Editing a minibinder against the FilR1 middle domain

The surface that the binder covered was a patch of loops and helical segments, where aromatic and aliphatic side chains lay among serines, asparagines and aspartates. It belonged to the target, a Methanobrevibacter protein annotated as containing the middle domain of the methanogenesis regulatory protein FilR1. The binder was a minibinder of 74 residues.

Target sequence: MSSNFDNIDNQERFWEDHAIKSIPTRFLKGISSFSGVSSVKSSITEFAKPINVYLENIKKSTDICMILPVFSKIFMDSIYEALIDHEGHLDLLTTKTIYDLIVKSDSENYFKALVRDKKIDYYIVEDISNIFFTVSDIFASIFLFYDDSVFDNSEMLLVDGESGIEDAYRFYNSYKKYILK

Starting binder sequence: MKLEVSRVYRSPDDPNKIVIEVDIVLPSLGFTGRDRIEVDDPGEERRIRLTLTLATGESKEVLVDFSKVEEPER

A model of the two together, with the target as the first chain:
């Protein structure tokens, strides 16, 4: 369970040296106001900890909303498993490039079937912010990209409290309205 | 899984810290990313093995060599 002692300095380090120009200022302010935010970091003793924590949470999720500016088959396969096991739903914001990679990698037709069955709703936008954002019924998470546009695998913001998850859903819905206009 | 230590440098903000950057390439999963790990300066030049385990069960070791730490410009 994350601590309520995360401080402003931790959040400032999360944003420093990262590609945040594509994220409108009001949305950055919204994220900084989420209740109960903690940081998950890689270390010498726990390499790739953010990815592993993310995957553990996604597998337990039912109702998922996602801003997806990066392709990863490991993320998508974990989402398919969760949706099938829990009869869940994914609301997905992504780009044409990422969508094409999802379809190309879907050799077992999981994405195709889940879309057909209305378990996935997806929206393709021309330009998406460089923020990998997920919110579900049990958690929310944020990953960023470094200034050179490489995915930062070493730090994830995590929200696992009910109030903070509600904040994250409101964020997602507000962002979706903004980016789809 | 392919892991490469791409940079080892002294933190410009704290001379007692060394930053290790590790590029992660998982070609079969279509993933590329970078871990940036900060550690206390080990003092004398030496090597550390990082054991890197993903939730998929894949595990790899990579060797970090502190003999040529990049220093900030004066």
């Amino acid at each position: 369970m994350s601590s309520n002692f995360d401080n402003i300095d931790n959040q400032e380090r999360f944003w420093e040296d990262h590609a945040i120009k594509s994220i409108p200022t009001r949305f950055l302010k919204g994220i900084s106001s989420f209740s109960g935010v903690s940081s998950v970091k890689s270390s010498i003793t726990e390499f790739a900890k953010p990815i592993n924590v993310y995957l553990e949470n996604i597998k337990k999720s039912t109702d998922i909303c996602m801003i997806l500016p990066v392709f990863s088959k490991i993320f998508m396969d974990s989402i398919y498993e969760a949706l099938i096991d829990h009869e869940g739903h994914l609301d997905l914001l992504t780009t044409k490039t990422i969508y094409d990679l999802i379809v190309k990698s879907d050799s077992e037709n999981y994405f195709k079937a889940l879309v057909r069955d209305k378990k996935i709703d997806y929206y393709i936008v021309e330009d998406i912010s460089n923020i990998f954002f997920t919110v579900s019924d049990i958690f929310a998470s944020i990953f960023l990209f470094y200034d050179d546009s490489v995915f930062d695998n070493s730090e994830m913001l995590l929200v696992d409290g009910e109030s903070g998850i509600e904040d994250a859903y409101r964020f997602y819905n507000s962002y979706k309205k903004y980016i789809l206009k | 899984m392919k892991l490469e230590v791409s940079r080892v440098y002294r933190s410009p903000d704290d001379p007692n810290k060394i930053v290790i950057e590790v590029d992660i390439v998982l070609p079969s999963l279509g993933f590329t990313g970078r871990d940036r790990i900060e550690v206390d300066d080990p003092g004398e030049e030496r090597r550390i093995r990082l054991t890197l385990t993903l939730a998929t069960g894949e595990s790899k070791e990579v060797l970090v060599d502190f003999s040529k730490v990049e220093e900030p410009e004066r």

All structures and changes in binding described here were computed, and none was measured. Each mutant carried one edit and was compared with the template, the best design up to that point.

In the starting model, the binder's third strand ran along the target loop that includes Tyr146, Phe151 and Asn153. Side chains from several binder strands gathered around the target's Phe47, and a binder loop reached the target's Lys73 and Ile74.

1. With L52H, the interface was predicted to bind worse. The binder's Leu52, on the fourth strand, had packed against the target's Phe47. Histidine kept that contact and added one with the target's Ala48, but a flat, polar ring was probably a poorer partner for the phenyl group than leucine had been. The starting design remained the template.

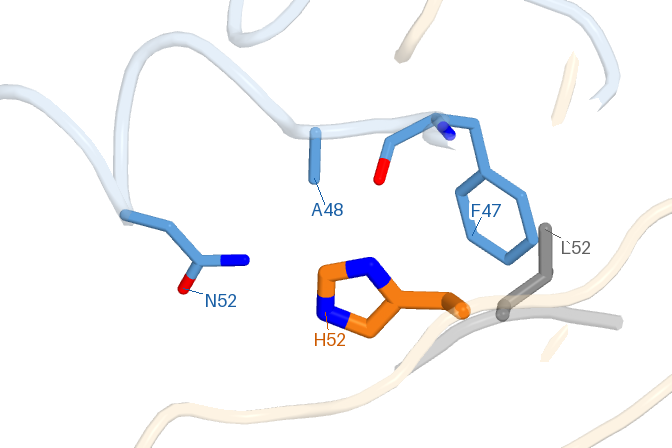
L52H beside the target's Phe47, Ala48 and Asn52, with the old side chain in gray, the new one in orange and target residues in blue. Here and below, any dashes link polar atoms that lie close in one sampled model; the discussion ignores those that don't recur across predictions.

2. Taken on its own, L52N appeared to disfavor binding in the prediction. Asparagine still touched the target's Phe47, hydrogen-bonded to its backbone and reached the neighboring Glu46. The new bond evidently did not make up for replacing a hydrocarbon with an amide, which is costly to strip of water. Leu52 stayed in the binder.

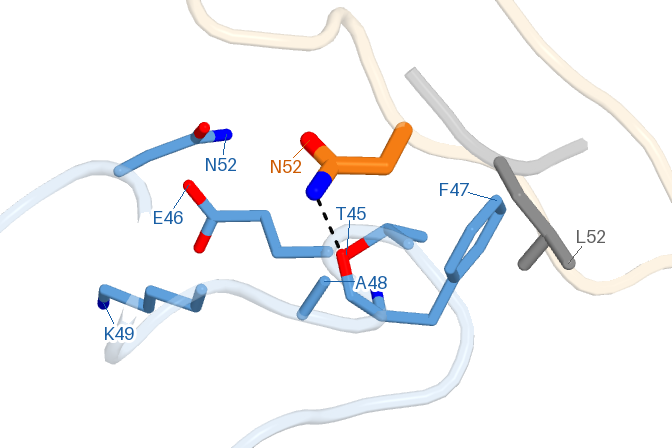
L52N with the target's Glu46, Phe47, Ala48 and nearby residues.

3. The computed consequence of R34H for complex formation was a large loss. Arg34, on the binder's third strand, had packed against the target's Tyr146 and Val150 and formed a salt bridge with Asp148, while its backbone hydrogen-bonded to Tyr146 and to the backbones of Phe151 and Asn153. The mutant could not be placed reliably on the target, so its contacts were unknown. Histidine, shorter and mostly uncharged, presumably could not stand in for arginine, and the edit was dropped.

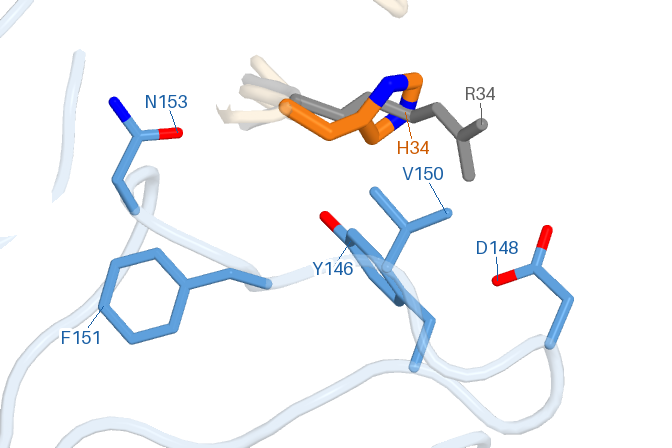
R34H with the target's Tyr146, Asp148, Val150, Phe151 and Asn153.

4. The prediction for L26I was that it was beneficial. Neither leucine nor isoleucine at this position on the binder's second strand touched the target consistently. Elsewhere, the binder's Arg36 gained a salt bridge with the target's Asp17. The binder's Asp35 traded its hydrogen bond to Ser42 for one to the backbone of Asn153 and came near the like-charged Asp152, and the binder's Thr53 and Ala55 lost their backbone hydrogen bonds to the target's Asn52. These mixed changes did not explain the gain, though isoleucine, which branches at its beta carbon, may have suited the strand better. This mutant became the template.

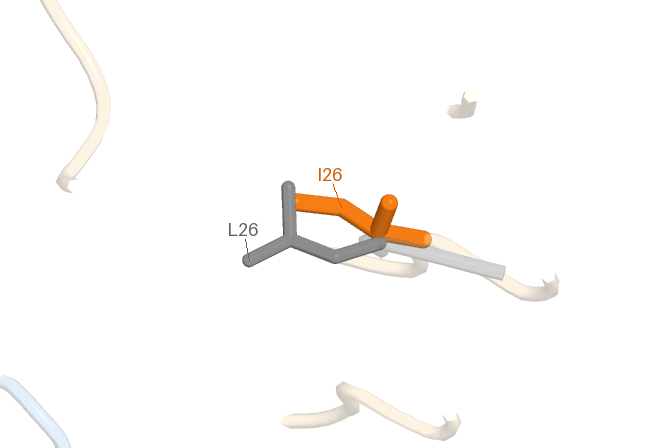
L26I, with no target residue near enough to be drawn.

5. With L54T, binding was expected to increase relative to the template. Leu54, on the binder's fourth strand, had packed against the target's Phe47, whereas threonine only grazed Phe47 and Ala48. The binder's Ile24 now touched the target's Asn153, and its Asp35 returned to Ser42, leaving Asp152 and the backbone of Asn153. A smaller, strand-favoring residue may have let the sheet settle more comfortably. The template now carried L26I and L54T.

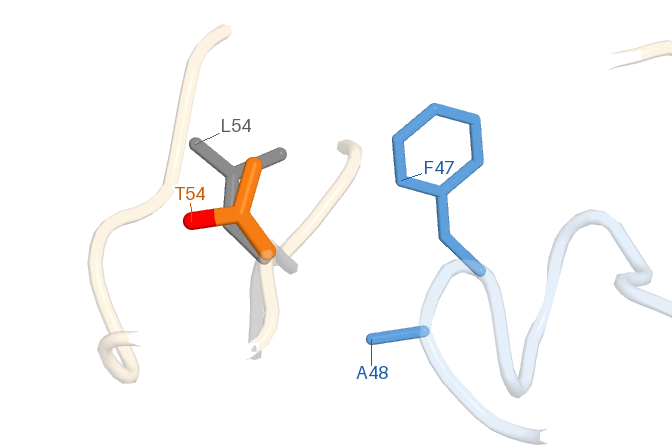
L54T with the target's Phe47 and Ala48.

6. For T53P, predicted binding deteriorated sharply. The binder's Thr53 had only brushed the target's Phe47 and Ala48. Proline packed against Phe47, but the binder's Ala55 lost contact with the target's Ile51. Proline lacks an amide hydrogen and restricts the backbone, so it probably distorted the fourth strand. The template was unchanged.

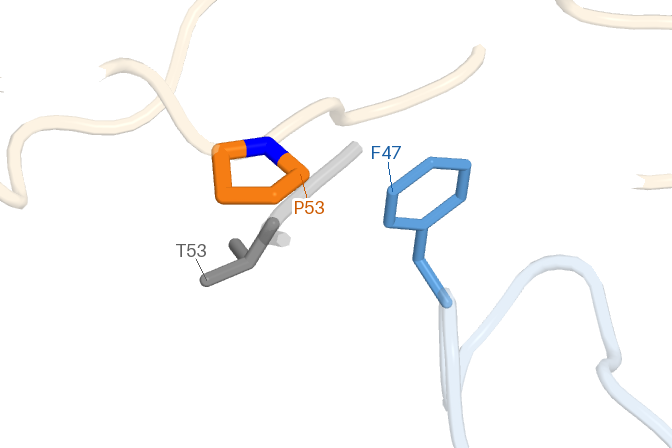
T53P with the target's Phe47.

7. With G33V, the interface was modelled as binding far worse. Gly33, on the binder's third strand, had lightly touched the target's Val150 and Phe151. Valine packed against Phe151, but the binder's Leu29 lost its backbone hydrogen bond to Lys73 and its contact with Ile74, and Ile24 left Asn153. The binder's Asp35 again approached the target's Asp152 and bonded to the backbone of Asn153. The added bulk seemed to wedge the partners out of position, and glycine was kept.

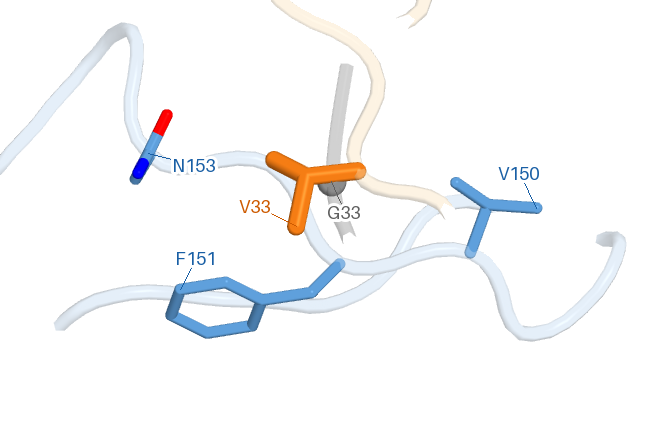
G33V with the target's Val150, Phe151 and Asn153.

8. By itself, L52R appeared to disfavor binding strongly in the model. Arginine touched the target's Phe47, as leucine had, but the binder's Leu3 and Ile24 both lost that ring, and Ile24 also lost Asn153. A long, charged side chain probably disrupted the nonpolar cluster. Together with the histidine and asparagine mutants, this suggested a need for a nonpolar residue here, and Leu52 was retained.

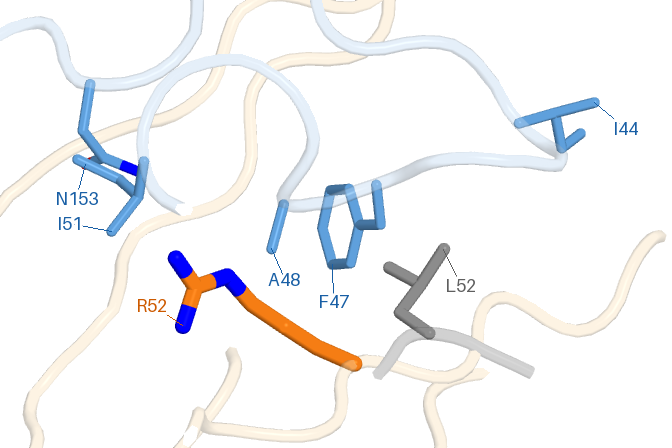
L52R with the target's Ile44, Phe47, Ala48, Ile51 and Asn153.

9. T54V made essentially no difference to predicted complex formation. Valine packed against the target's Phe47, which threonine had only skimmed, while the binder's Leu3 lost its contact with the ring. Valine and threonine are nearly the same shape, so the advantage over leucine probably came from compactness or branching rather than the hydroxyl group. The template kept Thr54.

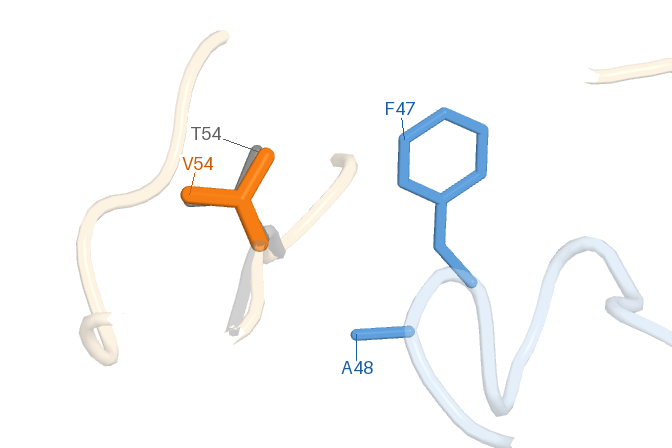
T54V with the target's Phe47 and Ala48.

10. The computed verdict on D35N was favorable. Asp35, on the binder's third strand, had hydrogen-bonded to the target's Ser42 and Asn153 and packed against Phe47, Asn153 and Ser154. Asparagine kept those bonds and the packing on Phe47 and Ser154, and added a hydrogen bond to the backbone of Phe47. Packing against Asn153 fell away for both this residue and the binder's Ile24, and the binder's Leu50 left Ile44. An amide can donate hydrogen bonds, which a carboxylate cannot, and losing the charge probably also helped in an enclosed spot near an acidic loop. D35N joined L26I and L54T in the template.

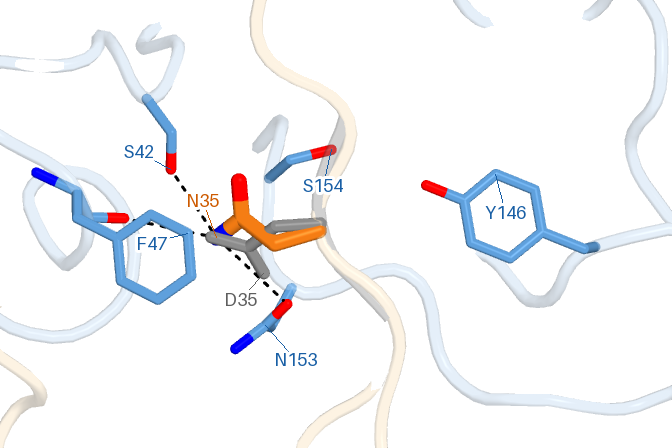
D35N with the target's Ser42, Phe47, Tyr146, Asn153 and Ser154.

11. With R34F, binding was expected to fall far below that of the template. As with histidine, no trustworthy arrangement of the complex emerged. Phenylalanine might in principle have packed against the target's Tyr146 and Val150, but it could not pair with Asp148. Both results suggested that the position needed arginine's charge, its flexible reach, or both, and the binder kept Arg34.

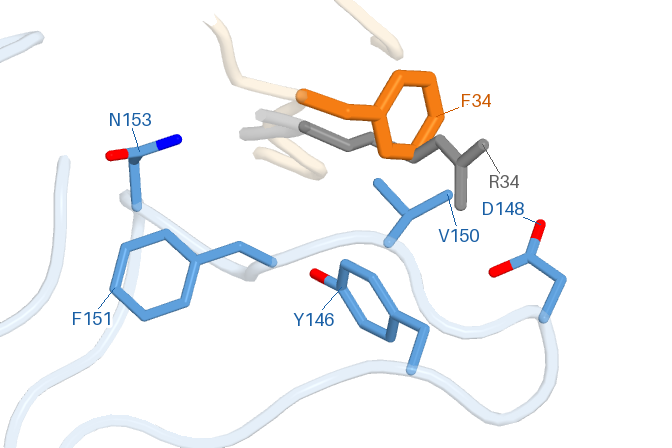
R34F with the target's Tyr146, Asp148, Val150, Phe151 and Asn153.

12. For T32V, predicted binding stayed about the same. Both threonine and valine at this third-strand position made only glancing contact with the target's Phe151. The binder's Asn35 lost its hydrogen bond to the target's Asn153, at no evident cost. The similar shapes probably made the swap tolerable, but it was not carried forward.

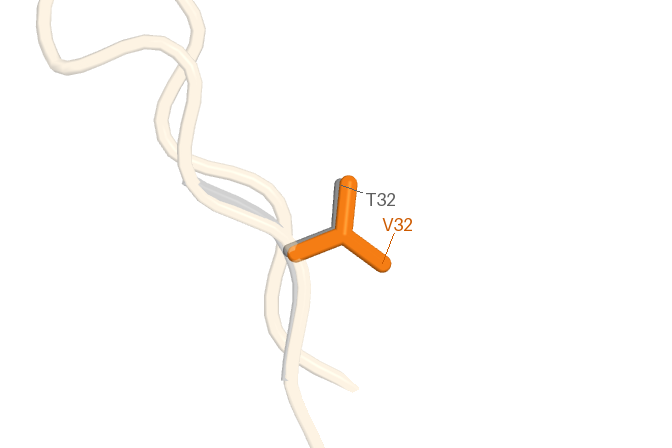
T32V, with no target residue close enough to appear.

13. With F31S, the interface was predicted to bind worse. Phe31, on the binder's third strand, had packed against the target's Ser72, Phe151 and Asn153, whereas serine merely grazed Val150. The binder's Leu29 lost its hold on Lys73 and Ile74, and Ile24 moved from Phe47 to Asn153, although the binder's Thr56 picked up Ile74. The ring had probably filled this space and steadied the adjacent binder loop, so Phe31 stayed.

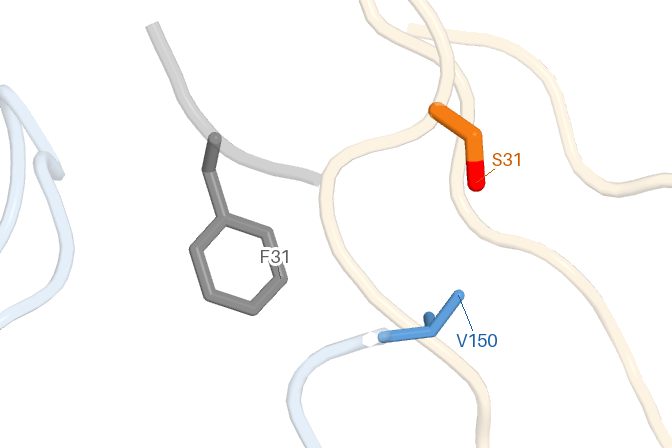
F31S with the target's Val150, shown with the old binder laid onto the new pose.

14. Considered alone, T32F appeared to be strongly unfavorable for modelled binding. Threonine had brushed the target's Phe151, and the much larger ring only skimmed Phe151 and Val150. The binder's Ile24, Phe31 and Leu50 gained contacts with Asn153, Val70 and Ile44, respectively, but the hydrogen bonds from its Leu29 to Lys73 and its Asn35 to Asn153 disappeared. The latter had also been lost with valine, so displacement of the Leu29 loop was the likelier cause. Thr32 was retained.

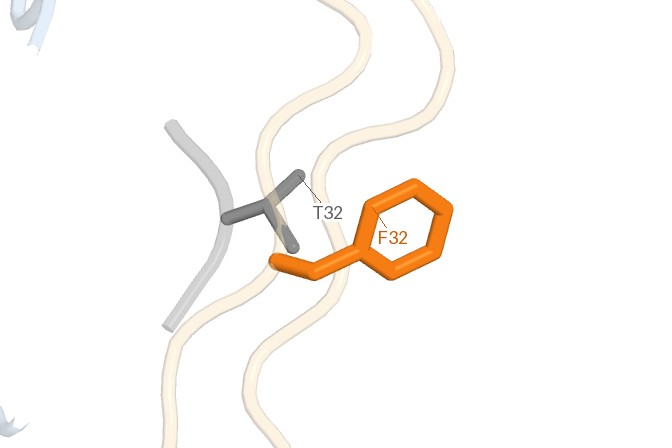
T32F, with no target residue within drawing range.

15. D13E had no clear consequence for predicted complex formation. Asp13, in a binder loop, had packed against the target's Arg13 and formed a salt bridge with it. Glutamate did the same but also approached the target's like-charged Glu16, and the binder's Leu50 regained Ile44. Either acid seemed able to serve, and the template kept aspartate.

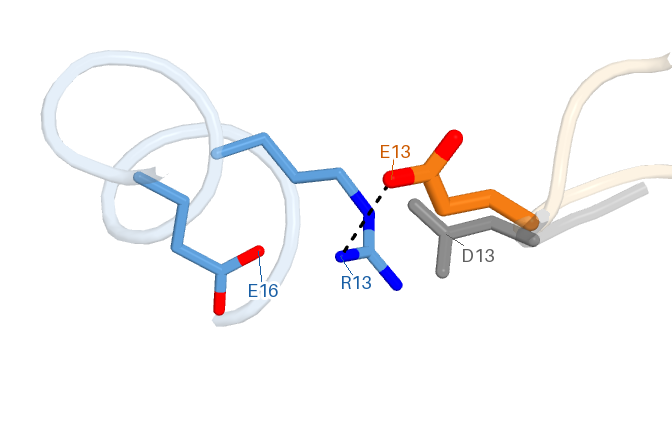
D13E with the target's Arg13 and Glu16.

16. N35M was computed to be highly detrimental. Methionine packed against the target's Phe47, Asn153 and Ser154, but made none of asparagine's hydrogen bonds to Ser42, Asn153 or the Phe47 backbone. The binder's Val22 also left Phe47, and its Ile37 left Ser42. A longer, nonpolar side chain probably crowded the site and left polar groups without partners. Asn35 stayed.

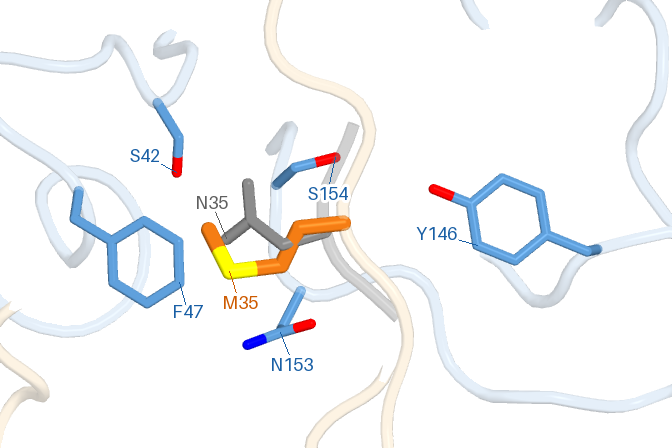
N35M with the target's Ser42, Phe47, Tyr146, Asn153 and Ser154.

The best design overall carried L26I, D35N and L54T. It was predicted to bind far better than the starting design, and its interface was modelled with confidence.

Final binder sequence: MKLEVSRVYRSPDDPNKIVIEVDIVIPSLGFTGRNRIEVDDPGEERRIRLTLTTATGESKEVLVDFSKVEEPER

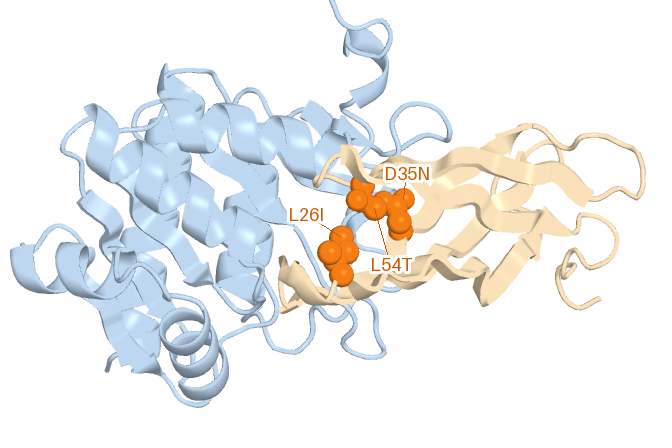
The whole final complex, with the target in pale blue, the binder in pale orange and the side chains that differ from the start as orange spheres.

The predictions favored a binder anchored through its third strand. Position 34 called for arginine, which lay against the target's Tyr146 and Val150 and paired with Asp148 while its backbone bonded to the same loop. Position 35 did best with a short, neutral amide that could hydrogen-bond to the target's Ser42, Asn153 and Phe47 backbone. Position 31 favored phenylalanine over serine against the target's Phe151, and position 33 favored the close approach that glycine allowed.

Around the target's Phe47, the models favored a nonpolar cluster of the binder's Leu3, Val22, Ile24, Ile37 and Leu52, although only Leu52 was edited directly. Compact, beta-branched residues suited binder positions 32 and 54, isoleucine was preferred to leucine at 26, and either acid served at 13.

The predictions argued against rings at binder position 34, polar or charged residues at 52, methionine at 35, proline at 53 and added bulk at 32 or 33. Every mutant that lost the backbone bond between the binder's Leu29 and the target's Lys73 was also predicted to bind worse. A new contact at the edited position was seldom enough, and the models favored side chains that fitted without unseating their neighbors.